The target was a bacterial LysR substrate-binding domain-containing protein: MVLEQVDTLVATGRSIGRGETGHLSVGFCTSISAGNLRTTLLDFRTRFPRIELAIAERPRTLLMNALRSGTLDVLIVTSDTPSSDNKTLRVWSERVLVALPEDHPLAARDAVYWTDLRDETVLLSHHDSSREFEDLIISKFVSTDDRPKIDRHDVSRSMIKGLVSMKLGISLVMESDMGASFAGLKYRELRDGTGSSHIGFSAHWCADNENPALNRFLEMLAERYSSPSLGD

The starting design was a 76-residue minibinder: SGEILRRIEEAMAEVQAVLNPYARRAERARRRYERSGSEDDREAWLILRDRHLRNRRRYLGEFGAQLARIARLLAQ

Computed backbone of the complex, before any changes:
Amino acid sequence: MVLEQVDTLVATGRSIGRGETGHLSVGFCTSISAGNLRTTLLDFRTRFPRIELAIAERPRTLLMNALRSGTLDVLIVTSDTPSSDNKTLRVWSERVLVALPEDHPLAARDAVYWTDLRDETVLLSHHDSSREFEDLIISKFVSTDDRPKIDRHDVSRSMIKGLVSMKLGISLVMESDMGASFAGLKYRELRDGTGSSHIGFSAHWCADNENPALNRFLEMLAERYSSPSLGD
Amino acid sequence: SGEILRRIEEAMAEVQAVLNPYARRAERARRRYERSGSEDDREAWLILRDRHLRNRRRYLGEFGAQLARIARLLAQ
């Protein structure tokens, strides 16, 4: 009786100490409707059901502030995000897609090339990876005269998709967005020459973060993505 | 025996080691708010305080009840 109760107490203490209970807060700037973030978070919840998982999708600046303040333990953001004093780990890459009105001429194609966008208006949100998309547009067009017009809006990614469905322009999304359909939209692969365009993702965390649940999450990321493909 | 007490003490230390990071983050956020006075820093402090208190309540509730049960059995 006593030894059994002591064994139970010790097991409880060790589970807590191994980071198998507690709280983990994750911020991100990509979709969870499909892809690697979704499967990673689901796998984490399955492995550690007693860790309370808090999730935030925010603009990159707010994510970085939350990491510094400690209200987020770890960020999953694009790899070109400045790391400052943070630790980083490359995790995966995602294909870049174009979101089109379903009756758009380009929607009839299997793939769309960057040069096909030159006369289009691209709607971008301030709330997500829009800086990364804007930088990508800049990098893909040699002349500013050949670039699509960029219309930036202070709205969510879902609202941007709504504006696309109203035929106010097109947008860029990541392949993780394909897990959720949106009425009046089609997604098409966005190619750069012979291959898909990609954006890489990295985990960021503070070196002084002692949260044991974070260690479990980082170990799982390293296990799953120790040699991430960045689109090559 | 001494082995039982050692095992209990080790388990208690593991629980405290997990709680300490949450307590330290809440305390750092409190000090930031005291320095800045900003609404953003106040909100961060309250979030981290509540997170710490929630974890503490969870662990002290379960772990403390088990410890009290053992103490009663040892007193017999």

The binder laid two helices across the site. At one end, they met the target's N-terminal helix, which offered the nonpolar side chains of Val2, Val6, Leu9, Val10 and Ile16. At the other, they reached a more polar surface of strands and loops, including the target's Thr21, His23, Glu52, Thr71, Asp73, Glu210 and Asn211. All structures and effects described here came from computation, and none was confirmed by experiment. Each candidate swapped one or two binder residues in the running best.

## Candidate 1: Arg51Met

The binder's Arg51, on helix 2, lay against the target's His23 and hydrogen-bonded to it and to the Thr71 backbone. Against the running best, Arg51Met was predicted to leave binding about unchanged, and it was not kept. Methionine only grazed the target's Thr71, so the arginine's hydrogen bonds apparently contributed little net benefit.

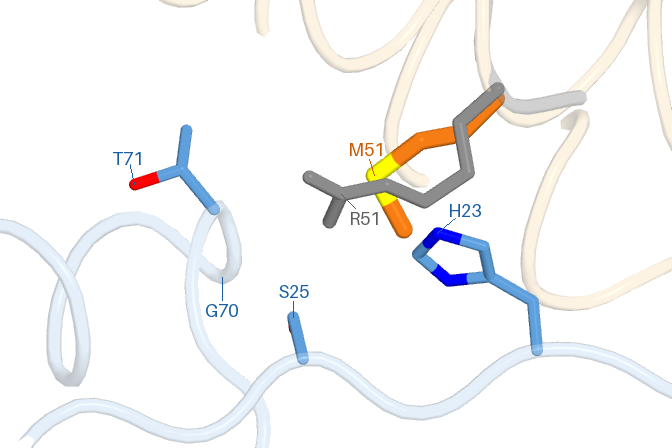
Arg51Met is shown near the target's His23, Gly70 and Thr71, with the old side chain gray, the new one orange and target residues blue. Each close-up shows one of several predicted models, with close polar atoms joined by dashes; the text goes by what most predictions agree on, which may be fewer bonds.

## Candidate 2: Tyr59His

The binder's Tyr59, on helix 2, touched the target's Ile16 and Thr21, hydrogen-bonding to Thr21 and the Thr21 and Gly22 backbone. Tyr59His was a probable improvement in modeled binding and became the running best. Histidine gave up the backbone bonds but kept the other contacts, while the binder's Arg25 gained a hydrogen bond to the target's Asn209. The smaller polar ring may have fitted more comfortably beside the loop.

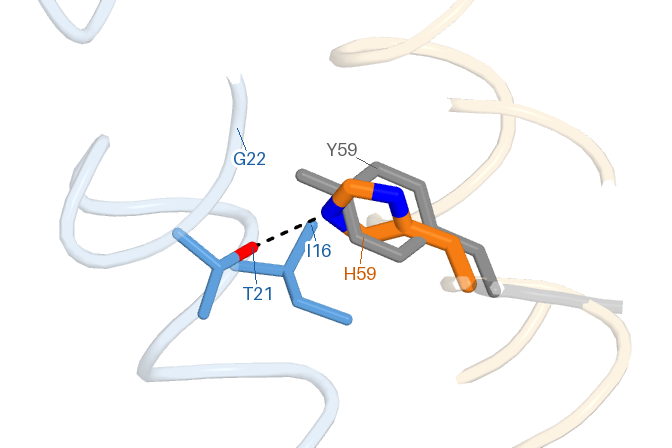
Tyr59His is shown with the target's Ile16, Thr21 and Gly22.

## Candidate 3: Arg7Tyr + Ile47Lys

The binder's Arg7, on helix 1, rested on the target's Val6 and Val10 and formed a salt bridge with Asp7. Its Ile47, on helix 2, touched the target's Thr71. When Arg7Tyr + Ile47Lys was modeled, the complex was greatly destabilized, and the pair was dropped. Tyrosine retained only the Val6 contact, while lysine, still on Thr71, brought positive charge near the target's Arg58. Either the lost salt bridge or the repulsion could have been responsible.

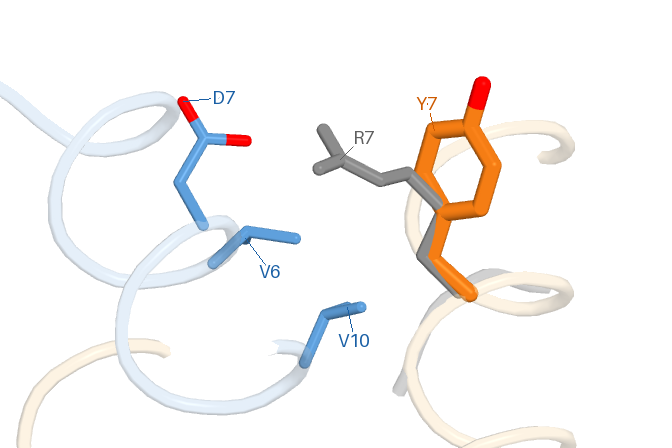
Arg7Tyr is shown with the target's Val6, Asp7 and Val10.

## Candidate 4: Glu14Ile + Phe63Met

The binder's Glu14, on helix 1, touched the target's Gly13, and its Phe63, on helix 2, covered the target's Leu9, Thr12 and Gly13. In the Glu14Ile + Phe63Met variant, the predicted interaction was strengthened, and both swaps were carried forward. Isoleucine merely brushed the target's Gly13, Arg14 and Gly17, while methionine kept the ring's partners. A flexible side chain may have followed the helix surface better, but neither swap was tested alone.

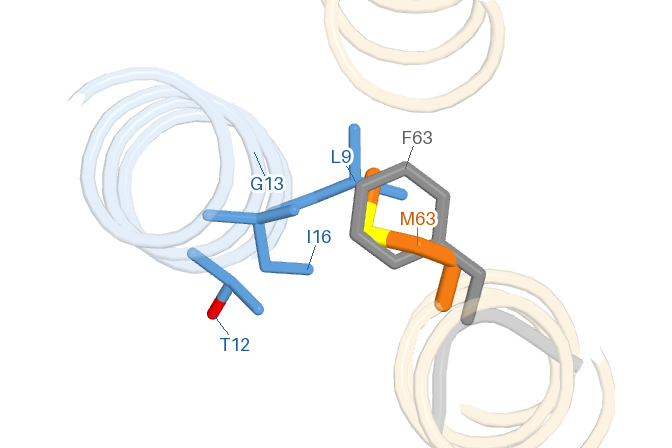
Phe63Met is shown with the target's Leu9, Thr12, Gly13 and Ile16.

## Candidate 5: Ile47Thr

The binder's Ile47 leaned on the target's Thr71. With Ile47Thr, the binder was expected to hold the target about as before, and the running best stood. Threonine, also branched at its beta carbon, preserved the contact, suggesting that a smaller, more polar side chain sufficed here.

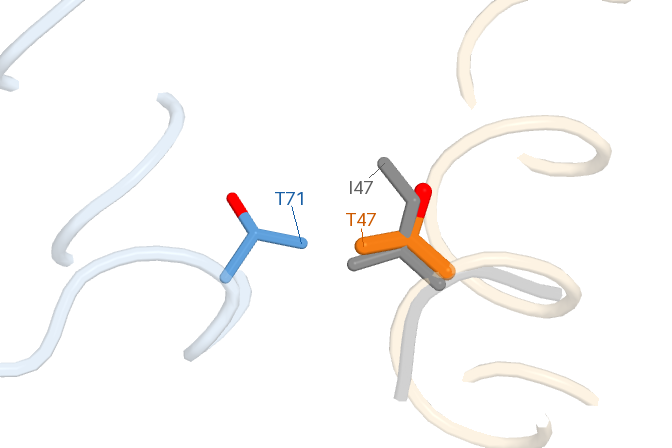
Ile47Thr is shown with the target's Thr71.

## Candidate 6: Arg58Glu

The binder's Arg58, on helix 2, formed a salt bridge with the target's Glu52 and a hydrogen bond to the Gly22 backbone. The predicted complex bearing Arg58Glu was likely looser than with the running best, so arginine stayed. Glutamate made no lasting contact, presumably because it could neither pair with an acidic residue nor donate a hydrogen bond to a backbone carbonyl.

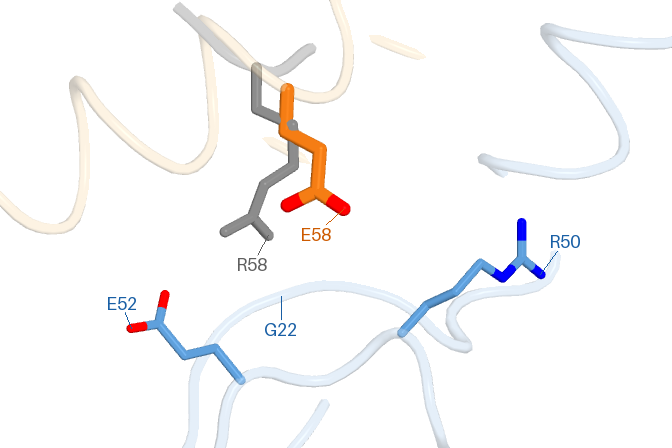
Arg58Glu is shown with the target's Gly22, Arg50 and Glu52.

## Candidate 7: Gln66Arg

The binder's Gln66, on helix 2, hydrogen-bonded to the target's Gln5 and touched Leu9. Against the running best, Gln66Arg left predicted binding much the same and was set aside. Arginine lost the hydrogen bond but lay along the target's Thr8 and Leu9, perhaps an even trade.

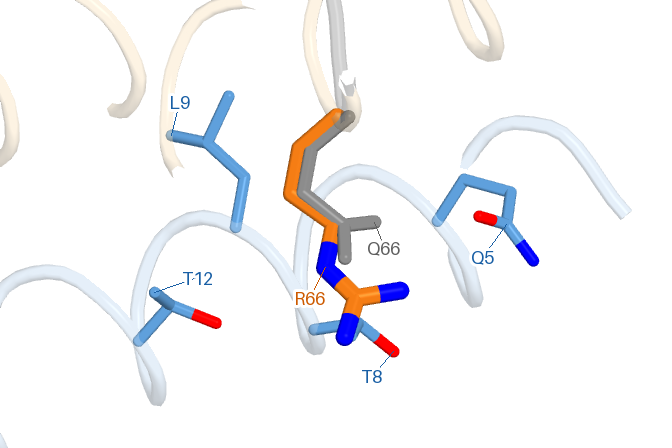
Gln66Arg is shown with the target's Gln5, Thr8, Leu9 and Thr12.

## Candidate 8: Val18Ile

The binder's Val18, on helix 1, sat against the target's Ile16 and Pro212. Val18Ile was a probable impairment of modeled binding and was discarded. Isoleucine lost both partners and met the target's Gly17 instead. Even one extra carbon seemed too much for the space that valine occupied.

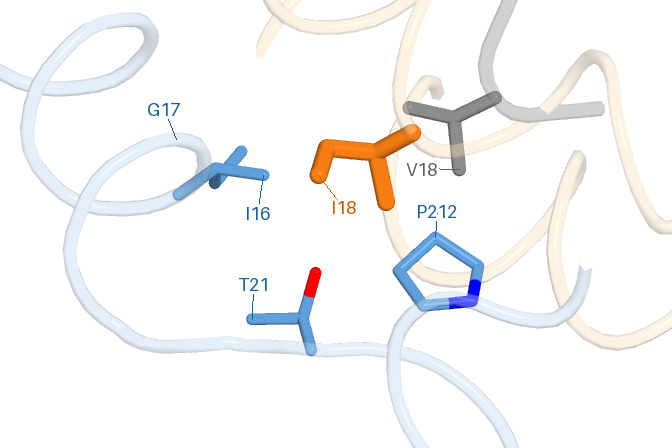
Val18Ile is shown with the target's Ile16, Gly17, Thr21 and Pro212.

## Candidate 9: Met63Tyr

The binder's Met63 spanned the target's Leu9, Thr12 and Gly13. When Met63Tyr was modeled, the complex was destabilized, so methionine remained. Tyrosine kept Leu9 and Thr12 but lost Gly13, and binder helix 1 lost contacts with the target's Val10 and Ile16. Since phenylalanine had reached Gly13, the added hydroxyl may have been too bulky or polar for this spot.

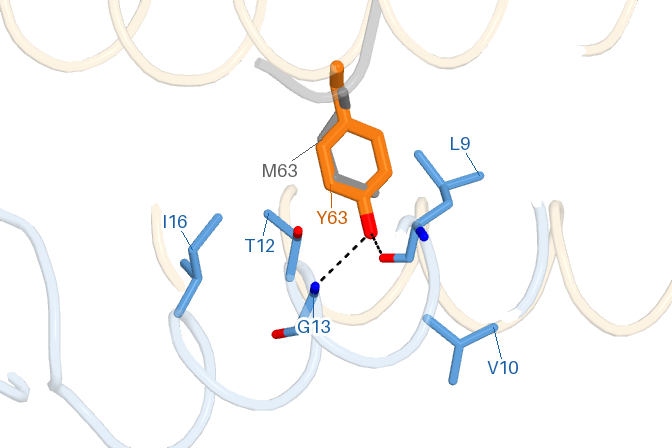
Met63Tyr is shown with the target's Leu9, Val10, Thr12, Gly13 and Ile16.

## Candidate 10: Leu67Phe

The binder's Leu67, on helix 2, touched the target's Leu9. In the Leu67Phe variant, the computed interaction was weakened, and the swap was not retained. Phenylalanine still touched Leu9, and the contacts offered no explanation for the decline.

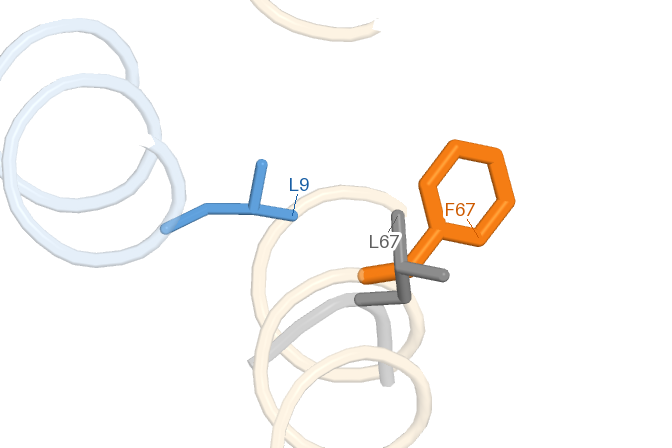
Leu67Phe is shown with the target's Leu9.

## Candidate 11: Leu48Gln

The binder's Leu48, on helix 2, rested on the target's Thr71. With Leu48Gln, the binder was expected to hold the target more loosely, and leucine was kept. Glutamine found no stable partner, and the pose shifted, parting the binder's Ile47 from the target's Thr71 and its Val18 from the target's Ile16. The nonpolar leucine had probably helped seat this end of the binder.

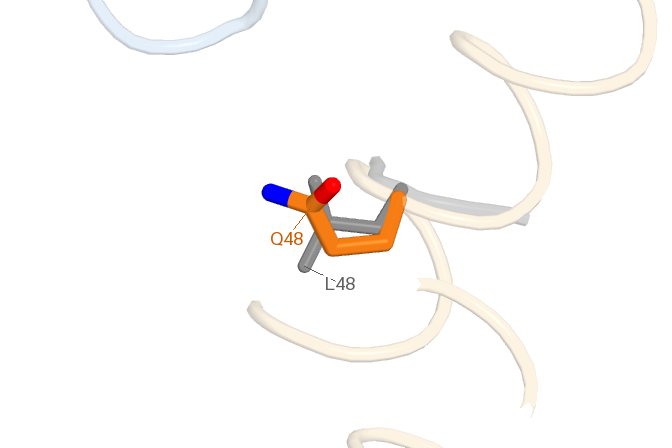
Leu48Gln is shown with the old binder laid onto the new pose and no target residue near enough to draw.

## Candidate 12: Tyr22Trp

The binder's Tyr22, on helix 1, touched the target's Asn211 and hydrogen-bonded to it and to the His23 backbone. The predicted complex bearing Tyr22Trp was likely far tighter than with the running best, which this candidate replaced. Tryptophan made neither hydrogen bond but lay against both His23 and Asn211. Its broad ring probably buried enough surface to outweigh those bonds, showing that polar residues can also be packing partners.

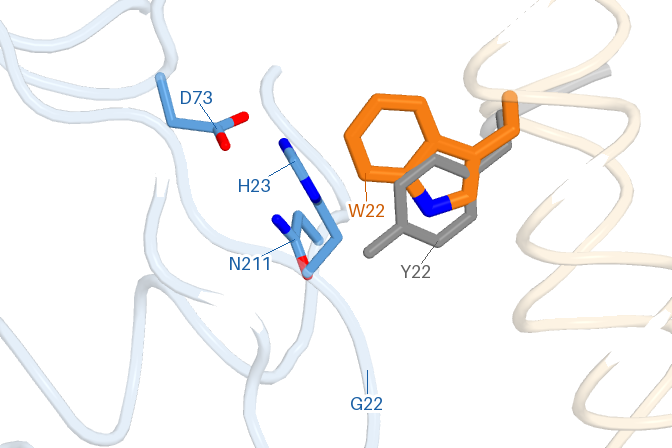
Tyr22Trp is shown with the target's Gly22, His23, Asp73 and Asn211.

## Candidate 13: Met63Lys

The binder's Met63 still covered the target's Leu9, Thr12 and Gly13. Against the running best, Met63Lys was predicted to make a poorer binder and was rejected. Lysine only skimmed the target's Gln5 and Thr8, and in the shifted pose the binder's Arg7 left the target's Val6 and Val10. Although lysine is flexible like methionine, its charge was probably costly to bury on this largely nonpolar patch.

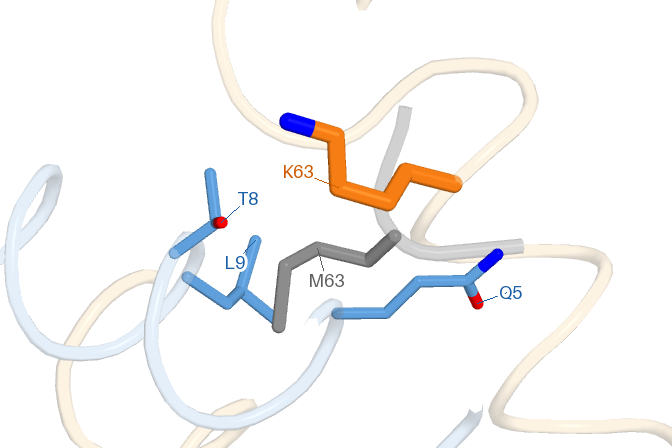
Met63Lys is shown with the target's Gln5, Thr8 and Leu9, with the old binder laid onto the new pose.

## Candidate 14: Arg54Asn + Ile70Gln

On binder helix 2, Arg54 by now only grazed the target's Glu52, while Ile70 nestled against the target's Gln5, Val6 and Leu9. Arg54Asn + Ile70Gln was a probable severe impairment of modeled binding, and neither swap was kept. Asparagine had no consistent contact, and glutamine merely brushed the target's Val2. Lost hydrophobic packing at binder position 70 was a plausible cause, though this pair alone could not establish it.

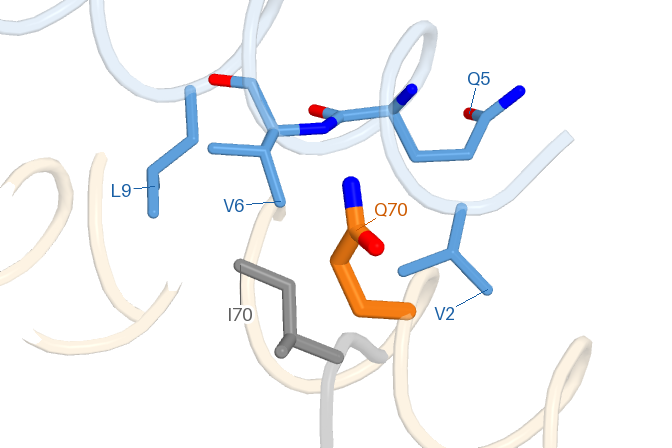
Ile70Gln is shown with the target's Val2, Gln5, Val6 and Leu9.

## Candidate 15: His59Lys + Arg69Leu

The binder's His59 touched the target's Ile16 and Thr21, and its Arg69, on helix 2, touched the target's Gln5. When His59Lys + Arg69Leu was modeled, the complex was strongly destabilized, and the running best stood. Leucine kept the Gln5 contact, whereas lysine kept Ile16 but lost Thr21. Both histidine and tyrosine had reached Thr21, hinting that a ring suited this position, although the swaps were not separated.

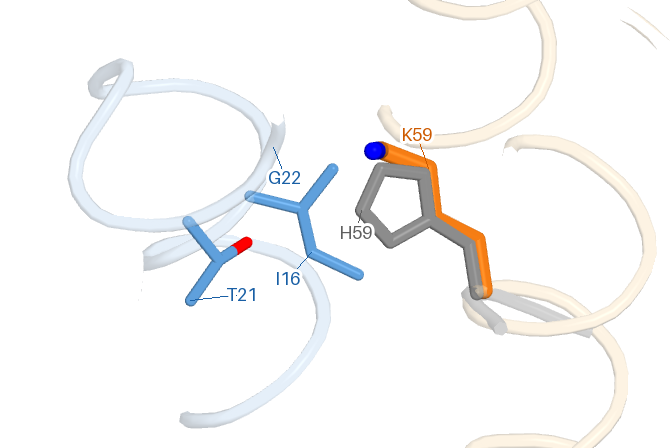
His59Lys is shown with the target's Ile16, Thr21 and Gly22.

## Candidate 16: His52Phe + Gln66Ile

The binder's His52, on helix 2, had no regular target partner, and its Gln66 touched the target's Leu9. In the His52Phe + Gln66Ile variant, the predicted interaction was roughly preserved, and the pair was not adopted. Phenylalanine likewise stayed clear of the target, while isoleucine spread over the target's Thr8, Leu9 and Thr12. As with arginine at binder position 66, wider contact brought no evident gain, suggesting a tolerant position.

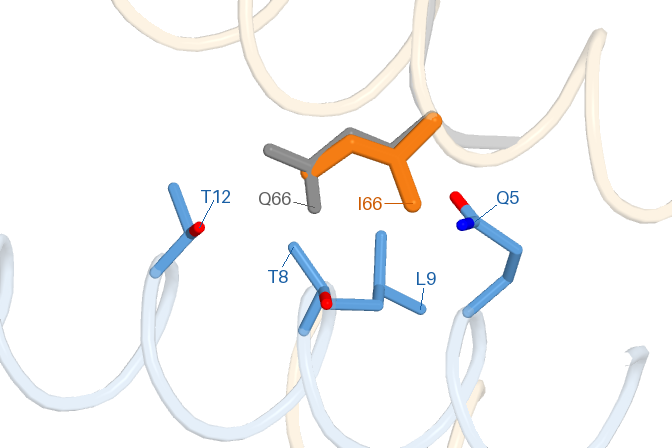
Gln66Ile is shown with the target's Gln5, Thr8, Leu9 and Thr12.

## Candidate 17: Arg54Asn

The binder's Arg54 lay just within reach of the target's Glu52. With Arg54Asn alone, the binder was expected to hold the target much as before, and the swap was not carried forward. Asparagine made no lasting contact, and the binder's Arg51 and Arg58 lost hydrogen bonds to the target's His23 and Arg50 backbone, respectively, at little apparent cost. This pointed to Ile70Gln as the main source of the decline in candidate 14.

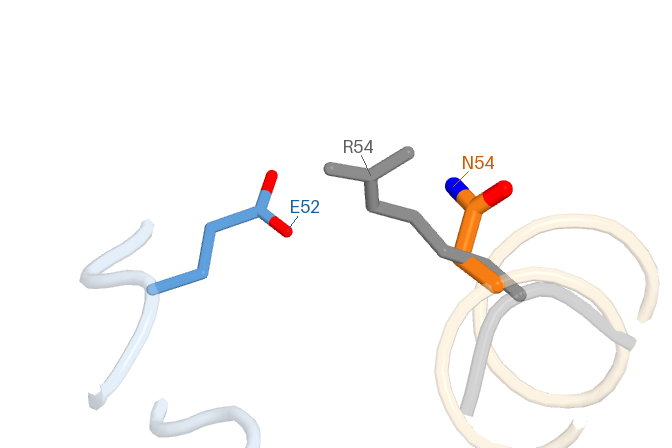
Arg54Asn is shown with the target's Glu52.

## Candidate 18: Ala44Tyr

The binder's Ala44, on helix 2, lightly touched the target's Ser69 and Thr71. The predicted complex bearing Ala44Tyr was likely far looser than with the running best, so alanine stayed. Tyrosine pressed on Ser69, but the binder's Trp22 left the target's His23, and its Arg25 lost both the salt bridge to the target's Asp73 and the hydrogen bond to the Gly70 backbone. The large ring probably wedged this end of the interface apart.

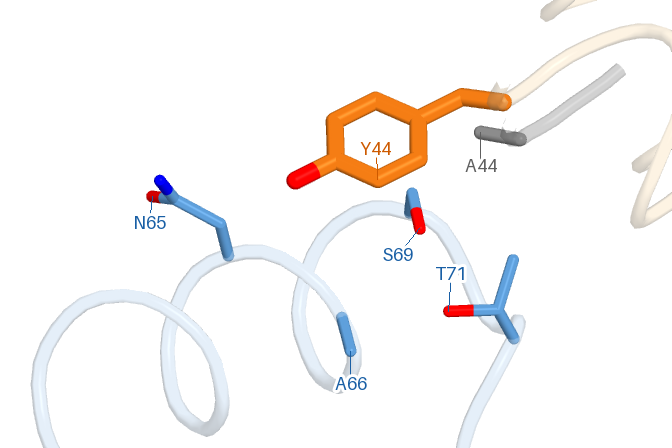
Ala44Tyr is shown with the target's Asn65, Ala66, Ser69 and Thr71.

## The resulting design

The overall best was candidate 12, which carried Glu14Ile + Tyr22Trp + Tyr59His + Phe63Met. It was predicted to bind far better than the starting design, with a confidently modeled interface.

Its sequence was: SGEILRRIEEAMAIVQAVLNPWARRAERARRRYERSGSEDDREAWLILRDRHLRNRRRHLGEMGAQLARIARLLAQ

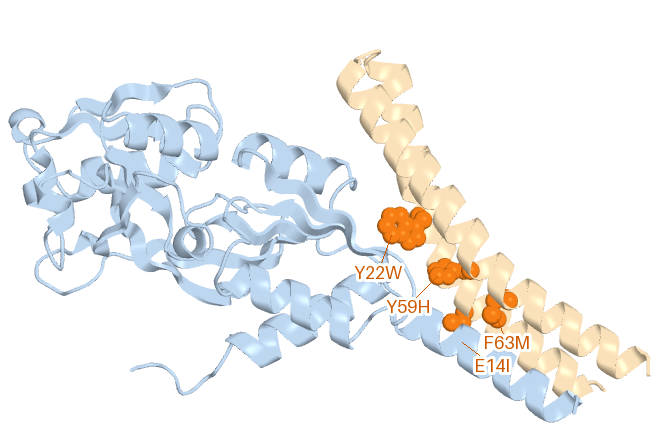
The whole final complex is shown with the target pale blue, the binder pale orange and the side chains that differ from the start as orange spheres.

Along the target's N-terminal helix, the predictions favored closely fitted nonpolar binder residues: Val18 against the target's Ile16 and Pro212, Met63 and Leu67 on its Leu9, and Ile70 across its Gln5, Val6 and Leu9. Across the strands and loops, they favored the binder's broad Trp22 on the target's His23 and Asn211, the compact His59 beside its Thr21, and Leu48 on its Thr71. Positive charge suited binder position 58, opposite the target's Glu52. The binder's Arg7, Arg24 and Arg25 also paired with the target's Asp7, Glu210 and Asp73, respectively, though none was tested alone.

Binder positions 47, 51, 54 and 66 tolerated some change. The predictions argued against extra bulk at binder positions 18, 44 and 67, tyrosine or lysine at 63, glutamine at 48 and probably 70, and negative charge at 58. Overall, they favored side chains matched to the local shape and charge over those that were simply larger or made more hydrogen bonds.